Student: The target is 50S ribosomal protein L30 from a Candidatus Woesearchaeota archaeon, or possibly one domain of it: MSKIIIVQIRGVIGVPKKIKDSLKHLKLGRVNACRVIDDSPAIQGVLDKVKHLITWGVGDDDTLKLLKERGEGPVFALHPPLKGYGRKGVKVPFAKGGAYGDRKDKINDLIKRML

The starting antibody Fv, with its heavy (H:) and light (L:) chains each numbered sequentially, is: VH: EVQLQQSGAELVKPGASVKLSCTASGFPKPSNAMHWVKQRPEQGLEWIGRIYLRSGSTKYDPKFQGKATITADTSSNTAYLQLSSLTSEDTAVYYCARGYDMEYWGQGTTLTVSS VL: DIVLTQSQKFMSTSVGDRVSVTCKASQNIERLLAWYQQKPGQSPKALIYSASTRYSGVPDRFTGSGSGTDFTLTISNVQSEDLAEYFCQQDDGNVFTFGGGTKLEIK

Computed backbone of the complex, before any changes:
């Protein structure tokens, strides 16, 4: 149905094992790794658990097409984003001018800066 | 200017193998997928398979498993289609196409398998 | 595998007319359908992706519509240079498949 695009924005050094295991279930583990997955209540729960290490949003058709150009997916190794992840850094929520958490349709702009 | 240049026409005997080539130039950075498509006279288009040039990852239509082998040389931006154990059923025009959605097409290579 | 059926093999029309080419998928492919034009003696040319999005340079008289299983390519104000075969193609699966094609003749 709807596709969620997830990007890991912080590394796992010093992160509790439980959180690392949740990232592995998303098939993430490295900064700038990207995963496309179907939206569901279960996935939203996992996103919330690891929200401080990732950013995500609903992918539009154009962005999903551009990701398919890079490889088969559903996991992609992207370049670091032009102009970074957010003005206030990766430890501040996107809603407050930083980077982590739900960025809704703004995920598509981020992906295009990472291609 | 984007361009796909395919190798020239081939006349080969049954039982032989042939290797067709397709060289890309002028493509934007995210474009990575290359496809091969077969078209016989009075018949439609048949997708053979694709390769992602950077990873070498391939996928084939089951009908062409064992018949076709797709490879690439990223240093020359060239994809190859090798067809083995040729029969008259392999007589066709073969196209390469670039982009996940096959946006750009080469000029085609005519293969004639004749005793 | 997903089968695409273009039920009309041949269609005839006149310059200035509106014509619709149909494509039916054997299962729901959402909006993951493309249209191609192949003029006599030429390679296919991409017209539309994601069911309704025109590639750059494609005239706006070419319109794609549909989702799920039923898709249509509409050509309004048909021109003589639109003489071609039109193919649909899906990319929502392990393999890509093409429709059988529809040859458009201009009277």
């Amino acid at each position: 149905m709807s596709k969620i695009i997830i990007v890991q924005i912080r590394g796992v050094i010093g992160v509790p094992k439980k959180i690392k295991d949740s990232l592995k279930h998303l098939k993430l583990g490295r900064v700038n790794a990207c995963r496309v997955i179907d939206d569901s209540p279960a996935i939203q729960g996992v996103l919330d658990k690891v929200k401080h290490l990732i950013t995500w949003g609903v992918g539009d058709d154009d962005t999903l097409k551009l990701l398919k150009e890079r490889g088969e997916g559903p996991v992609f190794a992207l370049h670091p984003p032009l102009k970074g992840y957010g003005r206030k850094g990766v430890k501040v929520p996107f809603a407050k001018g930083g980077a982590y958490g739900d960025r809704k349709d703004k995920i598509n702009d981020l992906i295009k800066r990472m291609l | 200017e984007v361009q796909l240049q395919q190798s020239g026409a081939e006349l080969v005997k049954p039982g032989a193998s042939v290797k067709l080539s397709c060289t890309a130039s002028g493509f934007p950075k995210p474009s990575n997928a290359m496809h091969w498509v077969k078209q016989r006279p009075e018949q439609g288009l048949e997708w053979i398979g694709r390769i992602y040039l950077r990873s070498g990852s391939t996928k084939y239509d089951p009908k062409f498993q064992g018949k076709a082998t797709i490879t690439a040389d990223t240093s020359s931006n060239t994809a190859y289609l090798q067809l083995s154990s040729l029969t008259s059923e392999d007589t066709a025009v073969y196209y390469c196409a670039r982009g996940y959605d096959m946006e750009y097409w080469g000029q085609g290579t005519t293969l004639t398998v004749s005793s | 595998d997903i089968v695409l059926t273009q039920s009309q093999k041949f269609m005839s029309t006149s310059v200035g007319d509106r014509v619709s080419v149909t494509c039916k998928a054997s299962q729901n492919i959402e909006r993951l359908l493309a249209w191609y034009q192949q003029k006599p003696g030429q390679s296919p040319k991409a017209l539309i992706y994601s069911a309704s999005t025109r590639y750059s340079g494609v005239p706006d008289r070419f319109t794609g519509s549909g989702s799920g299983t039923d898709f249509t390519l509409t050509i309004s104000n048909v021109q003589s240079e639109d003489l071609a075969e039109y193919f649909c193609q899906q990319d929502d699966g392990n393999v890509f498949t093409f429709g059988g094609g529809t040859k458009l003749e201009i009277k």

Tutor: All structures and binding outcomes here are computational predictions, and none has been measured.

Student: What's the verdict on L:Arg31Asn with L:Tyr55Pro?

Tutor: Unfavourable, with weaker predicted binding. They remove a charge from CDR-L1 and a ring from CDR-L2, but neither this variant nor the start has a reliable pose to explain the result.

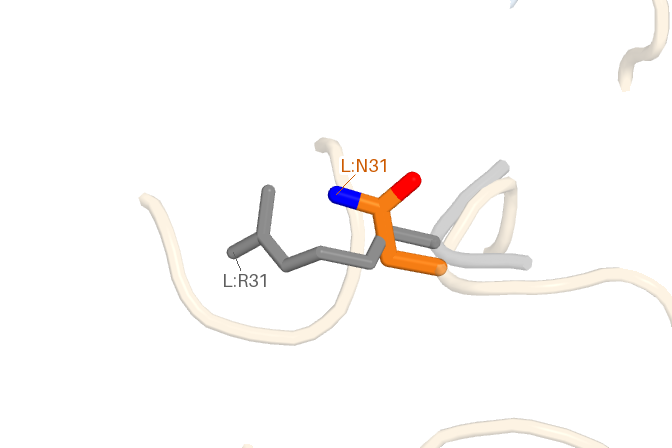
L:Arg31Asn, with the old binder overlaid on the new pose and no target residue near enough to draw; close-ups show old side chains gray, new ones orange and target residues blue. Here and below, any dashes link polar atoms that lie close in one sampled model; only those that persist from model to model count as bonds in the text.

Student: Is L:Ser50Arg with L:Tyr55Thr worth pursuing?

Tutor: No, it is predicted to bind worse. CDR-L2 gains a positive charge and loses a ring, and the pose remains uncertain.

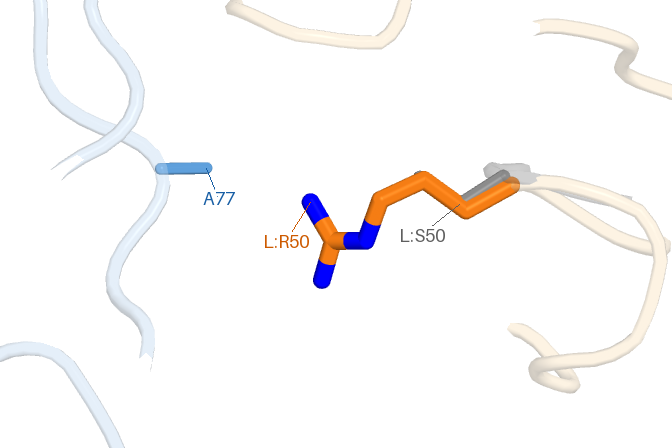
L:Ser50Arg near target Ala77, with the old binder overlaid on the new pose.

Student: Rank H:Tyr52Asn with H:Tyr100Lys against the start.

Tutor: The start is expected to bind more strongly. CDR-H2 and CDR-H3 each trade a ring for a polar side chain, with no trustworthy contacts to compare.

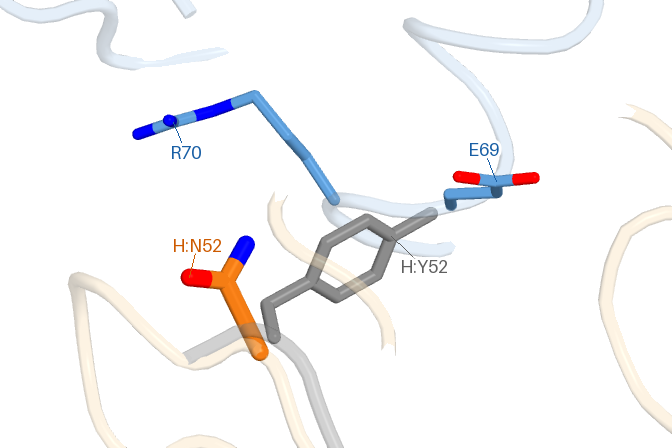
H:Tyr52Asn near target Glu69 and Arg70, with the old binder overlaid on the new pose.

Student: With H:Tyr52Ile and L:Tyr49Asp, does the binder hold on any differently?

Tutor: Yes, its predicted hold weakens. Two tyrosines go, one from the light framework, and the binder's placement stays unresolved.

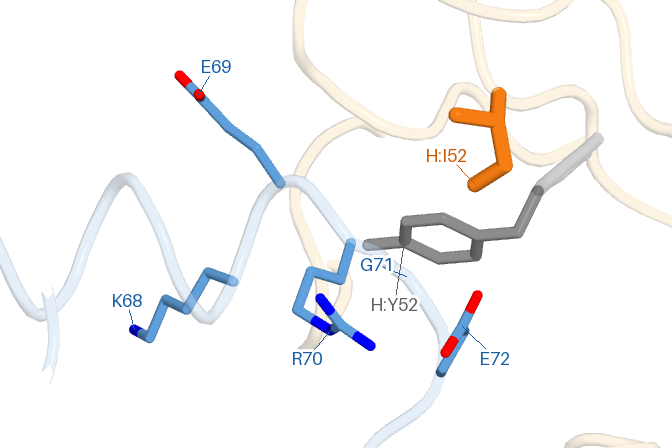
H:Tyr52Ile near target Lys68, Glu69, Arg70, Gly71 and Glu72.

Student: What do H:Tyr52Glu and H:Tyr100Met do to binding?

Tutor: They weaken it in the model. An acid and a flexible hydrophobic chain replace the rings, again without a dependable pose. The start remains the working design.

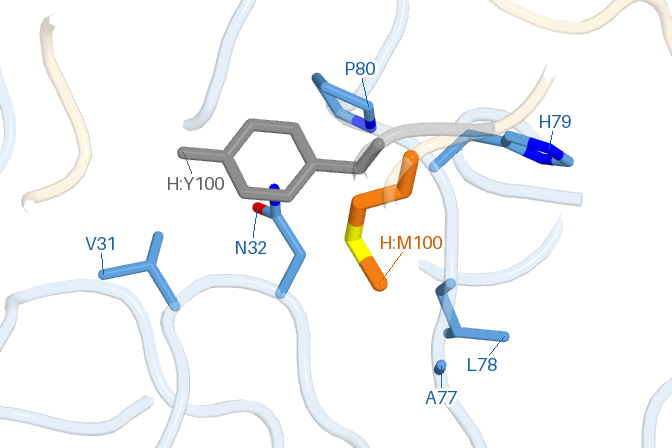
H:Tyr100Met near target Val31, Asn32 and Ala77 through Pro80, with the old binder overlaid on the new pose.

Student: With H:Pro30Ile and H:Ala33Thr, would the complex be more or less stable?

Tutor: Far more stable, by prediction, and a confident pose emerges. In CDR-H1, H:Ile30 rests against the target's terminal Leu115. H:Thr33 hydrogen-bonds to Glu69, on a target helix, through both backbone and side chain. Hydrophobic packing and a hydroxyl that alanine lacks may both help, though their shares can't be separated. This becomes the working design.

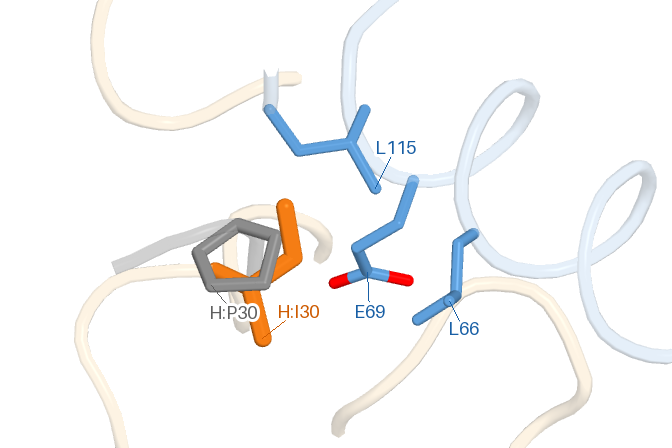
H:Pro30Ile near target Leu66, Glu69 and Leu115.

Student: What's the verdict on H:Ile30Val with H:Thr33Gly?

Tutor: Very unfavourable: predicted binding drops sharply and the pose becomes uncertain. Valine has less reach toward target Leu115, and glycine has no hydroxyl for Glu69. Either could matter.

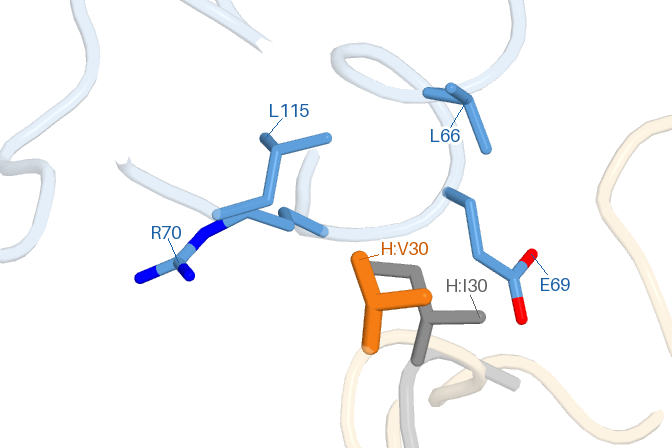
H:Ile30Val near target Leu66, Glu69, Arg70 and Leu115.

Student: Is H:Gly99Asn with H:Tyr100Lys worth pursuing?

Tutor: No, it is predicted to bind far worse, with no clear pose. H:Gly99 grazes target Glu69, while H:Tyr100 packs against Lys68 and Glu69 and hydrogen-bonds to the latter through its backbone. Asparagine may crowd this spot, and lysine gives up the ring while bringing positive charge near Lys68.

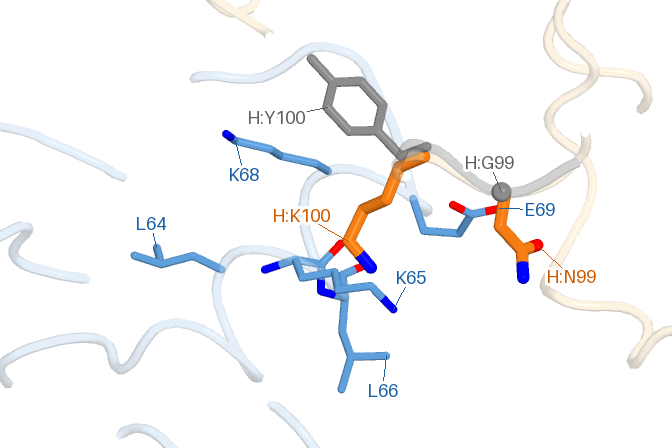
H:Tyr100Lys and H:Gly99Asn overlaid on the earlier pose, near target Leu64, Lys65, Leu66, Lys68 and Glu69.

Student: Rank H:Ile30Val with H:Arg50Gln against the working design.

Tutor: The working design appears far stronger, and the variant has no settled pose. H:Arg50 in CDR-H2 forms a salt bridge with Glu72 in a target loop, which neutral glutamine cannot do. The shorter valine may add to the loss.

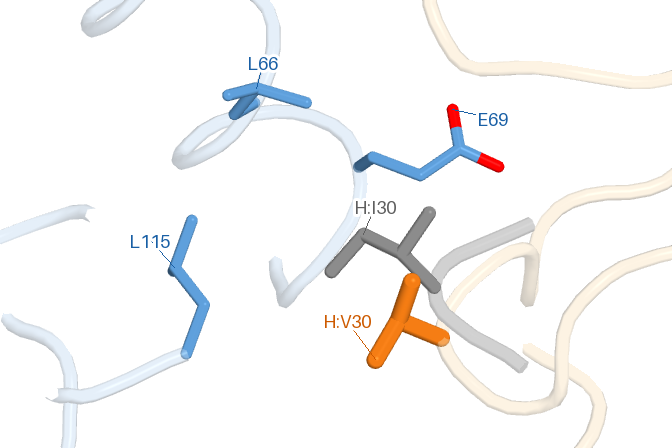
H:Ile30Val overlaid on the earlier pose, near target Leu66, Glu69 and Leu115.

Student: With H:Thr33Ala and L:Tyr55Glu, does the binder hold on any differently?

Tutor: Yes, its modelled hold is far weaker and its placement uncertain. Alanine removes the hydroxyl that bonds to target Glu69. That seems the likelier cause, since L:Tyr55 only brushes Lys65, but the pair doesn't isolate it.

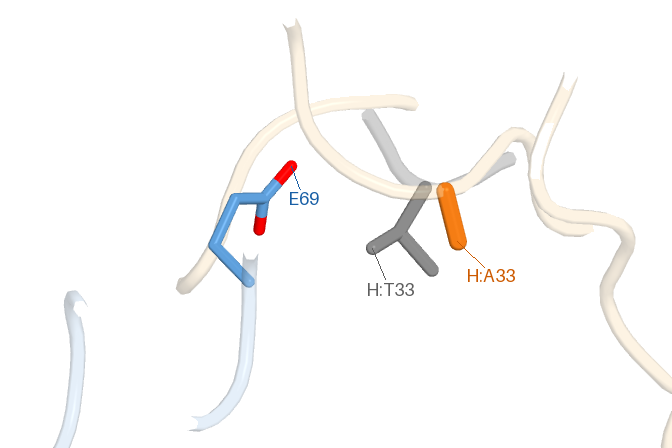
H:Thr33Ala overlaid on the earlier pose, near target Glu69.

Student: What do H:Ile30Val and H:Tyr100Arg do to binding?

Tutor: They greatly weaken predicted binding, leaving no reliable pose. Valine trims the side chain facing target Leu115, and arginine replaces the ring against Lys68 with a charge that may repel it.

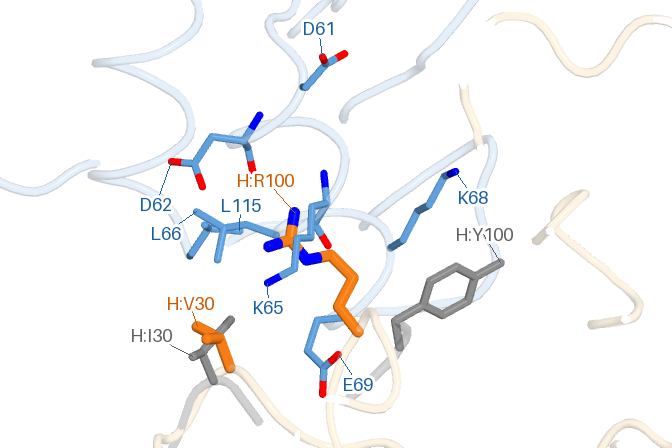
H:Tyr100Arg and H:Ile30Val overlaid on the earlier pose, near target Asp61, Asp62, Lys65, Leu66, Lys68, Glu69 and Leu115.

Student: With H:Thr33Ala and H:Gly99Ala, would the complex be more or less stable?

Tutor: Much less stable in the model, and the pose is unresolved. Both positions adjoin target Glu69: one loses its hydroxyl, and the other gains a methyl that may not fit.

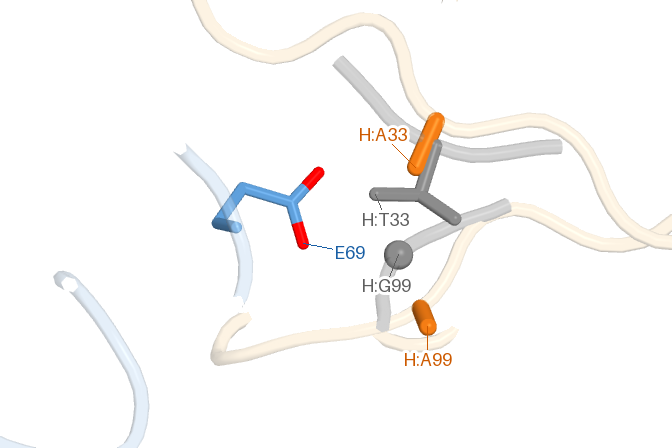
H:Thr33Ala and H:Gly99Ala overlaid on the earlier pose, near target Glu69.

Student: What's the verdict on H:Ser31Ile with L:Leu32Asp?

Tutor: Favourable: predicted binding improves. H:Ser31 only skims target Glu69, whereas isoleucine packs against it, plausibly along the glutamate's carbon stem. L:Asp32, like the leucine, hardly reaches Lys68, though its charge may suit that neighbour. Elsewhere, L:Thr53 gains a hydrogen bond to Asp61, and H:Tyr52 stops packing against Glu72. Both substitutions join the working design.

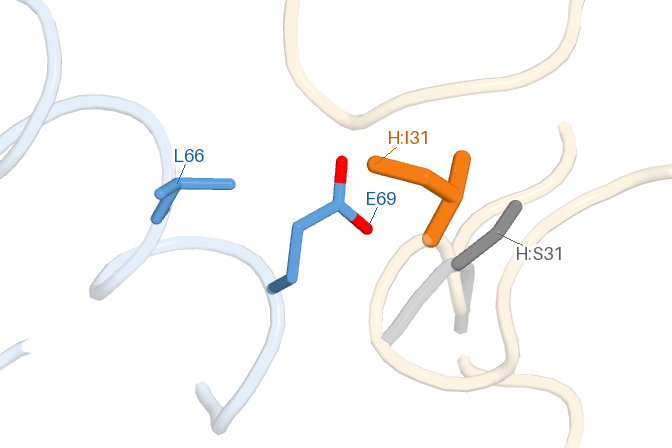
H:Ser31Ile near target Leu66 and Glu69.

Student: Is H:Asp101Thr with L:Asn94His worth pursuing?

Tutor: Yes, it is expected to bind better. H:Thr101 in CDR-H3 packs against target Lys65 as the aspartate does, and neither residue at L:94 in CDR-L3 makes a lasting contact. The contacts don't explain the gain. Both are carried forward.

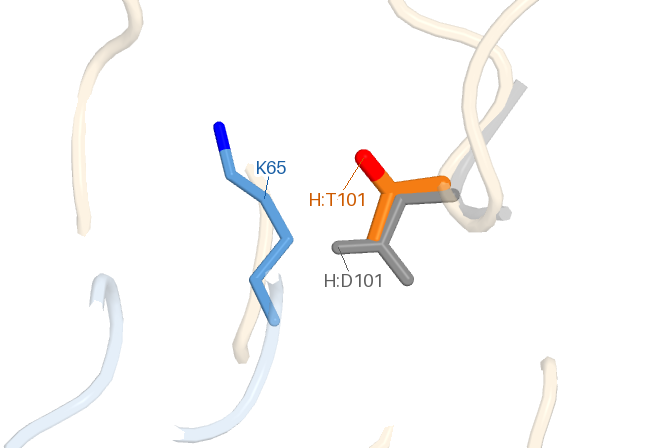
H:Asp101Thr near target Lys65.

Student: Rank H:Ile30Arg with L:Tyr55Leu against the working design.

Tutor: The working design is predicted to bind far more strongly. Its H:Ile30 now nestles against target Glu69, Arg70 and Leu115, while arginine only grazes Leu66 and Glu69. L:Leu55 loses the tyrosine's faint touch on Lys65. H:Asn32 and H:Tyr52 gain packing, but H:Ile31 and L:Tyr49 lose some, and the H:Lys59 salt bridge to Glu72 breaks. A long, charged side chain probably fits poorly at H:30.

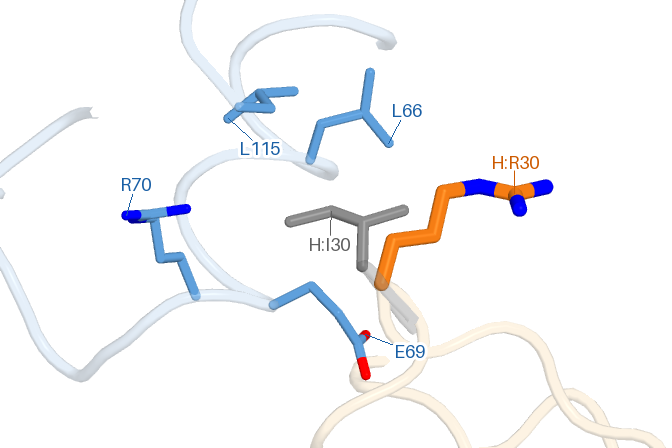
H:Ile30Arg near target Leu66, Glu69, Arg70 and Leu115.

Student: With H:Ile30Asn and H:Thr101Glu, does the binder hold on any differently?

Tutor: Yes, its predicted hold is far weaker. H:Glu101 keeps the packing on target Lys65, and both it and L:Asp91 gain salt bridges to Lys68. However, H:Asn30 only skims Leu66 and Glu69, and like charges approach: H:Arg54 near Arg70, and H:Glu103 near Glu69. Lost packing and repulsion apparently outweigh the new bridges.

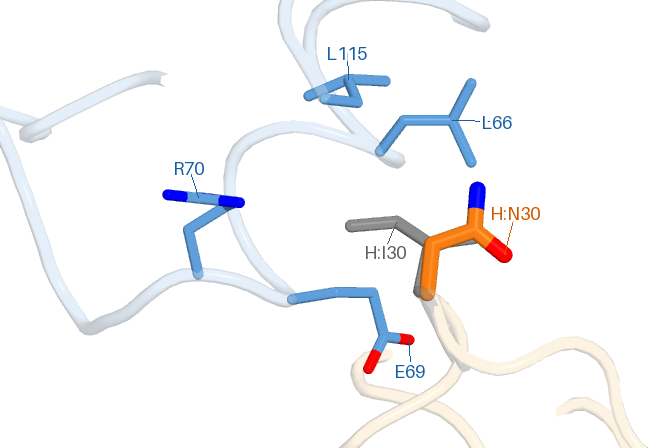
H:Ile30Asn near target Leu66, Glu69, Arg70 and Leu115.

Student: What do H:Lys29Arg and H:Glu103Asp do to binding?

Tutor: They weaken it, by prediction. H:Arg29 brushes target His79 and Leu115, where the lysine has no stable contact. H:Asp103 keeps the salt bridge to Lys65, and L:Tyr55 gains packing there. But H:Ile30 stops packing against Glu69 and Arg70, so even these charge-preserving substitutions may shift the fit.

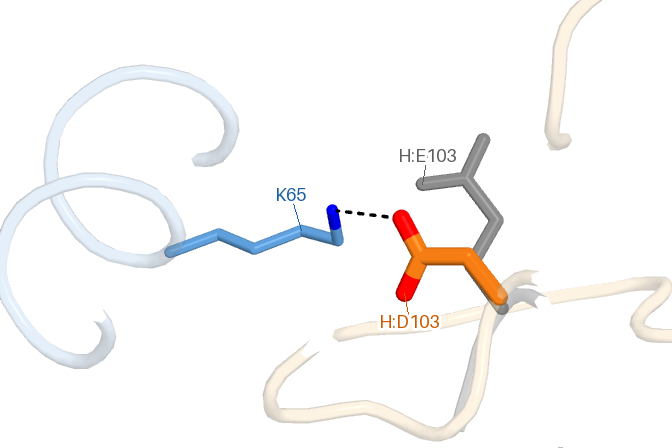
H:Glu103Asp near target Lys65.

Student: With H:Ile30Asn and L:Tyr55Phe, would the complex be more or less stable?

Tutor: Less stable in the model. Asparagine makes only glancing contact with target Leu66, Glu69 and Leu115, in place of isoleucine's close packing, and L:Phe55 loses the light touch on Lys65. The drop is smaller than when H:Asn30 comes with H:Glu101, so the accompanying substitution seems to matter too.

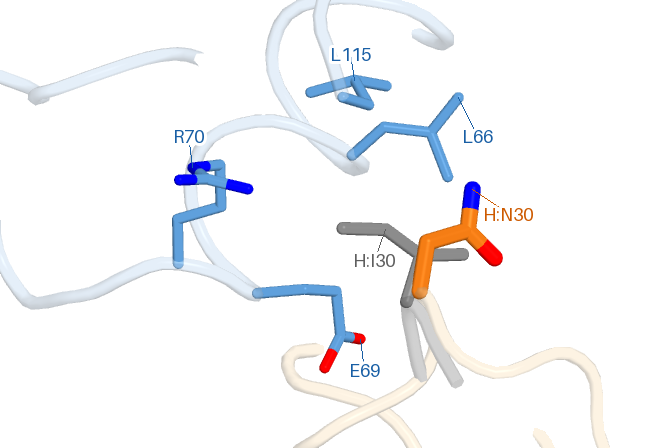
H:Ile30Asn near target Leu66, Glu69, Arg70 and Leu115.

Student: Which design is best overall?

Tutor: The one carrying H:Pro30Ile, H:Ser31Ile, H:Ala33Thr, H:Asp101Thr, L:Leu32Asp and L:Asn94His. It has a confident modelled interface and is predicted to bind far better than the start: VH: EVQLQQSGAELVKPGASVKLSCTASGFPKIINTMHWVKQRPEQGLEWIGRIYLRSGSTKYDPKFQGKATITADTSSNTAYLQLSSLTSEDTAVYYCARGYTMEYWGQGTTLTVSS VL: DIVLTQSQKFMSTSVGDRVSVTCKASQNIERDLAWYQQKPGQSPKALIYSASTRYSGVPDRFTGSGSGTDFTLTISNVQSEDLAEYFCQQDDGHVFTFGGGTKLEIK

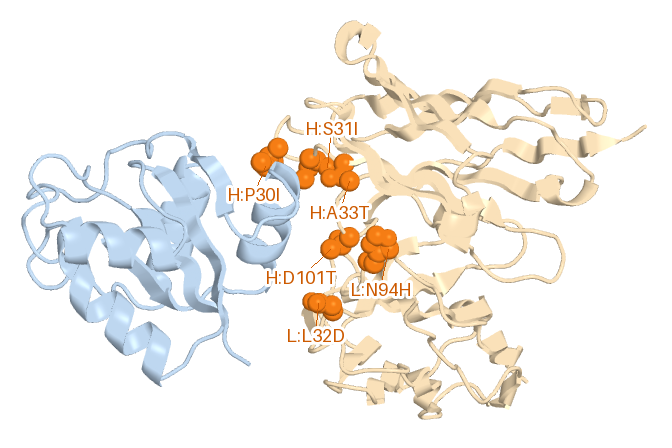
The whole final complex, with the target pale blue, the binder pale orange and side chains that differ from the start as orange spheres.

Student: What does this target want from a binder?

Tutor: The predictions favour gripping its helix from Asp61 to Arg70 and the following loop, centred on Glu69. They favour isoleucine at H:30, against Glu69, Arg70 and Leu115, and at H:31, against Glu69. H:Asn32 and the small hydroxyl-bearing H:Thr33 supply hydrogen bonds to Glu69. Tyrosines at H:52 and H:100 combine packing with hydrogen bonds around Lys68 to Glu72, with glycine kept at H:99.

Complementary charges surround this core: H:Arg50 and H:Lys59 pair with target Glu72, H:Glu103 with Lys65, L:Arg31 with Asp61, and L:Glu30 with Lys3, though it also lies near the like-charged Asp38. H:Thr101 packs against Lys65, while L:Tyr49, L:Ser50 and L:Thr53 cover Asp61.

Because substitutions come in pairs, single-position lessons remain inferences. Still, the predictions argue against smaller or polar residues at H:30, losing the H:33 hydroxyl, enlarging H:99, neutralising H:50, putting a positive charge at H:100, or adding salt bridges at the expense of close packing.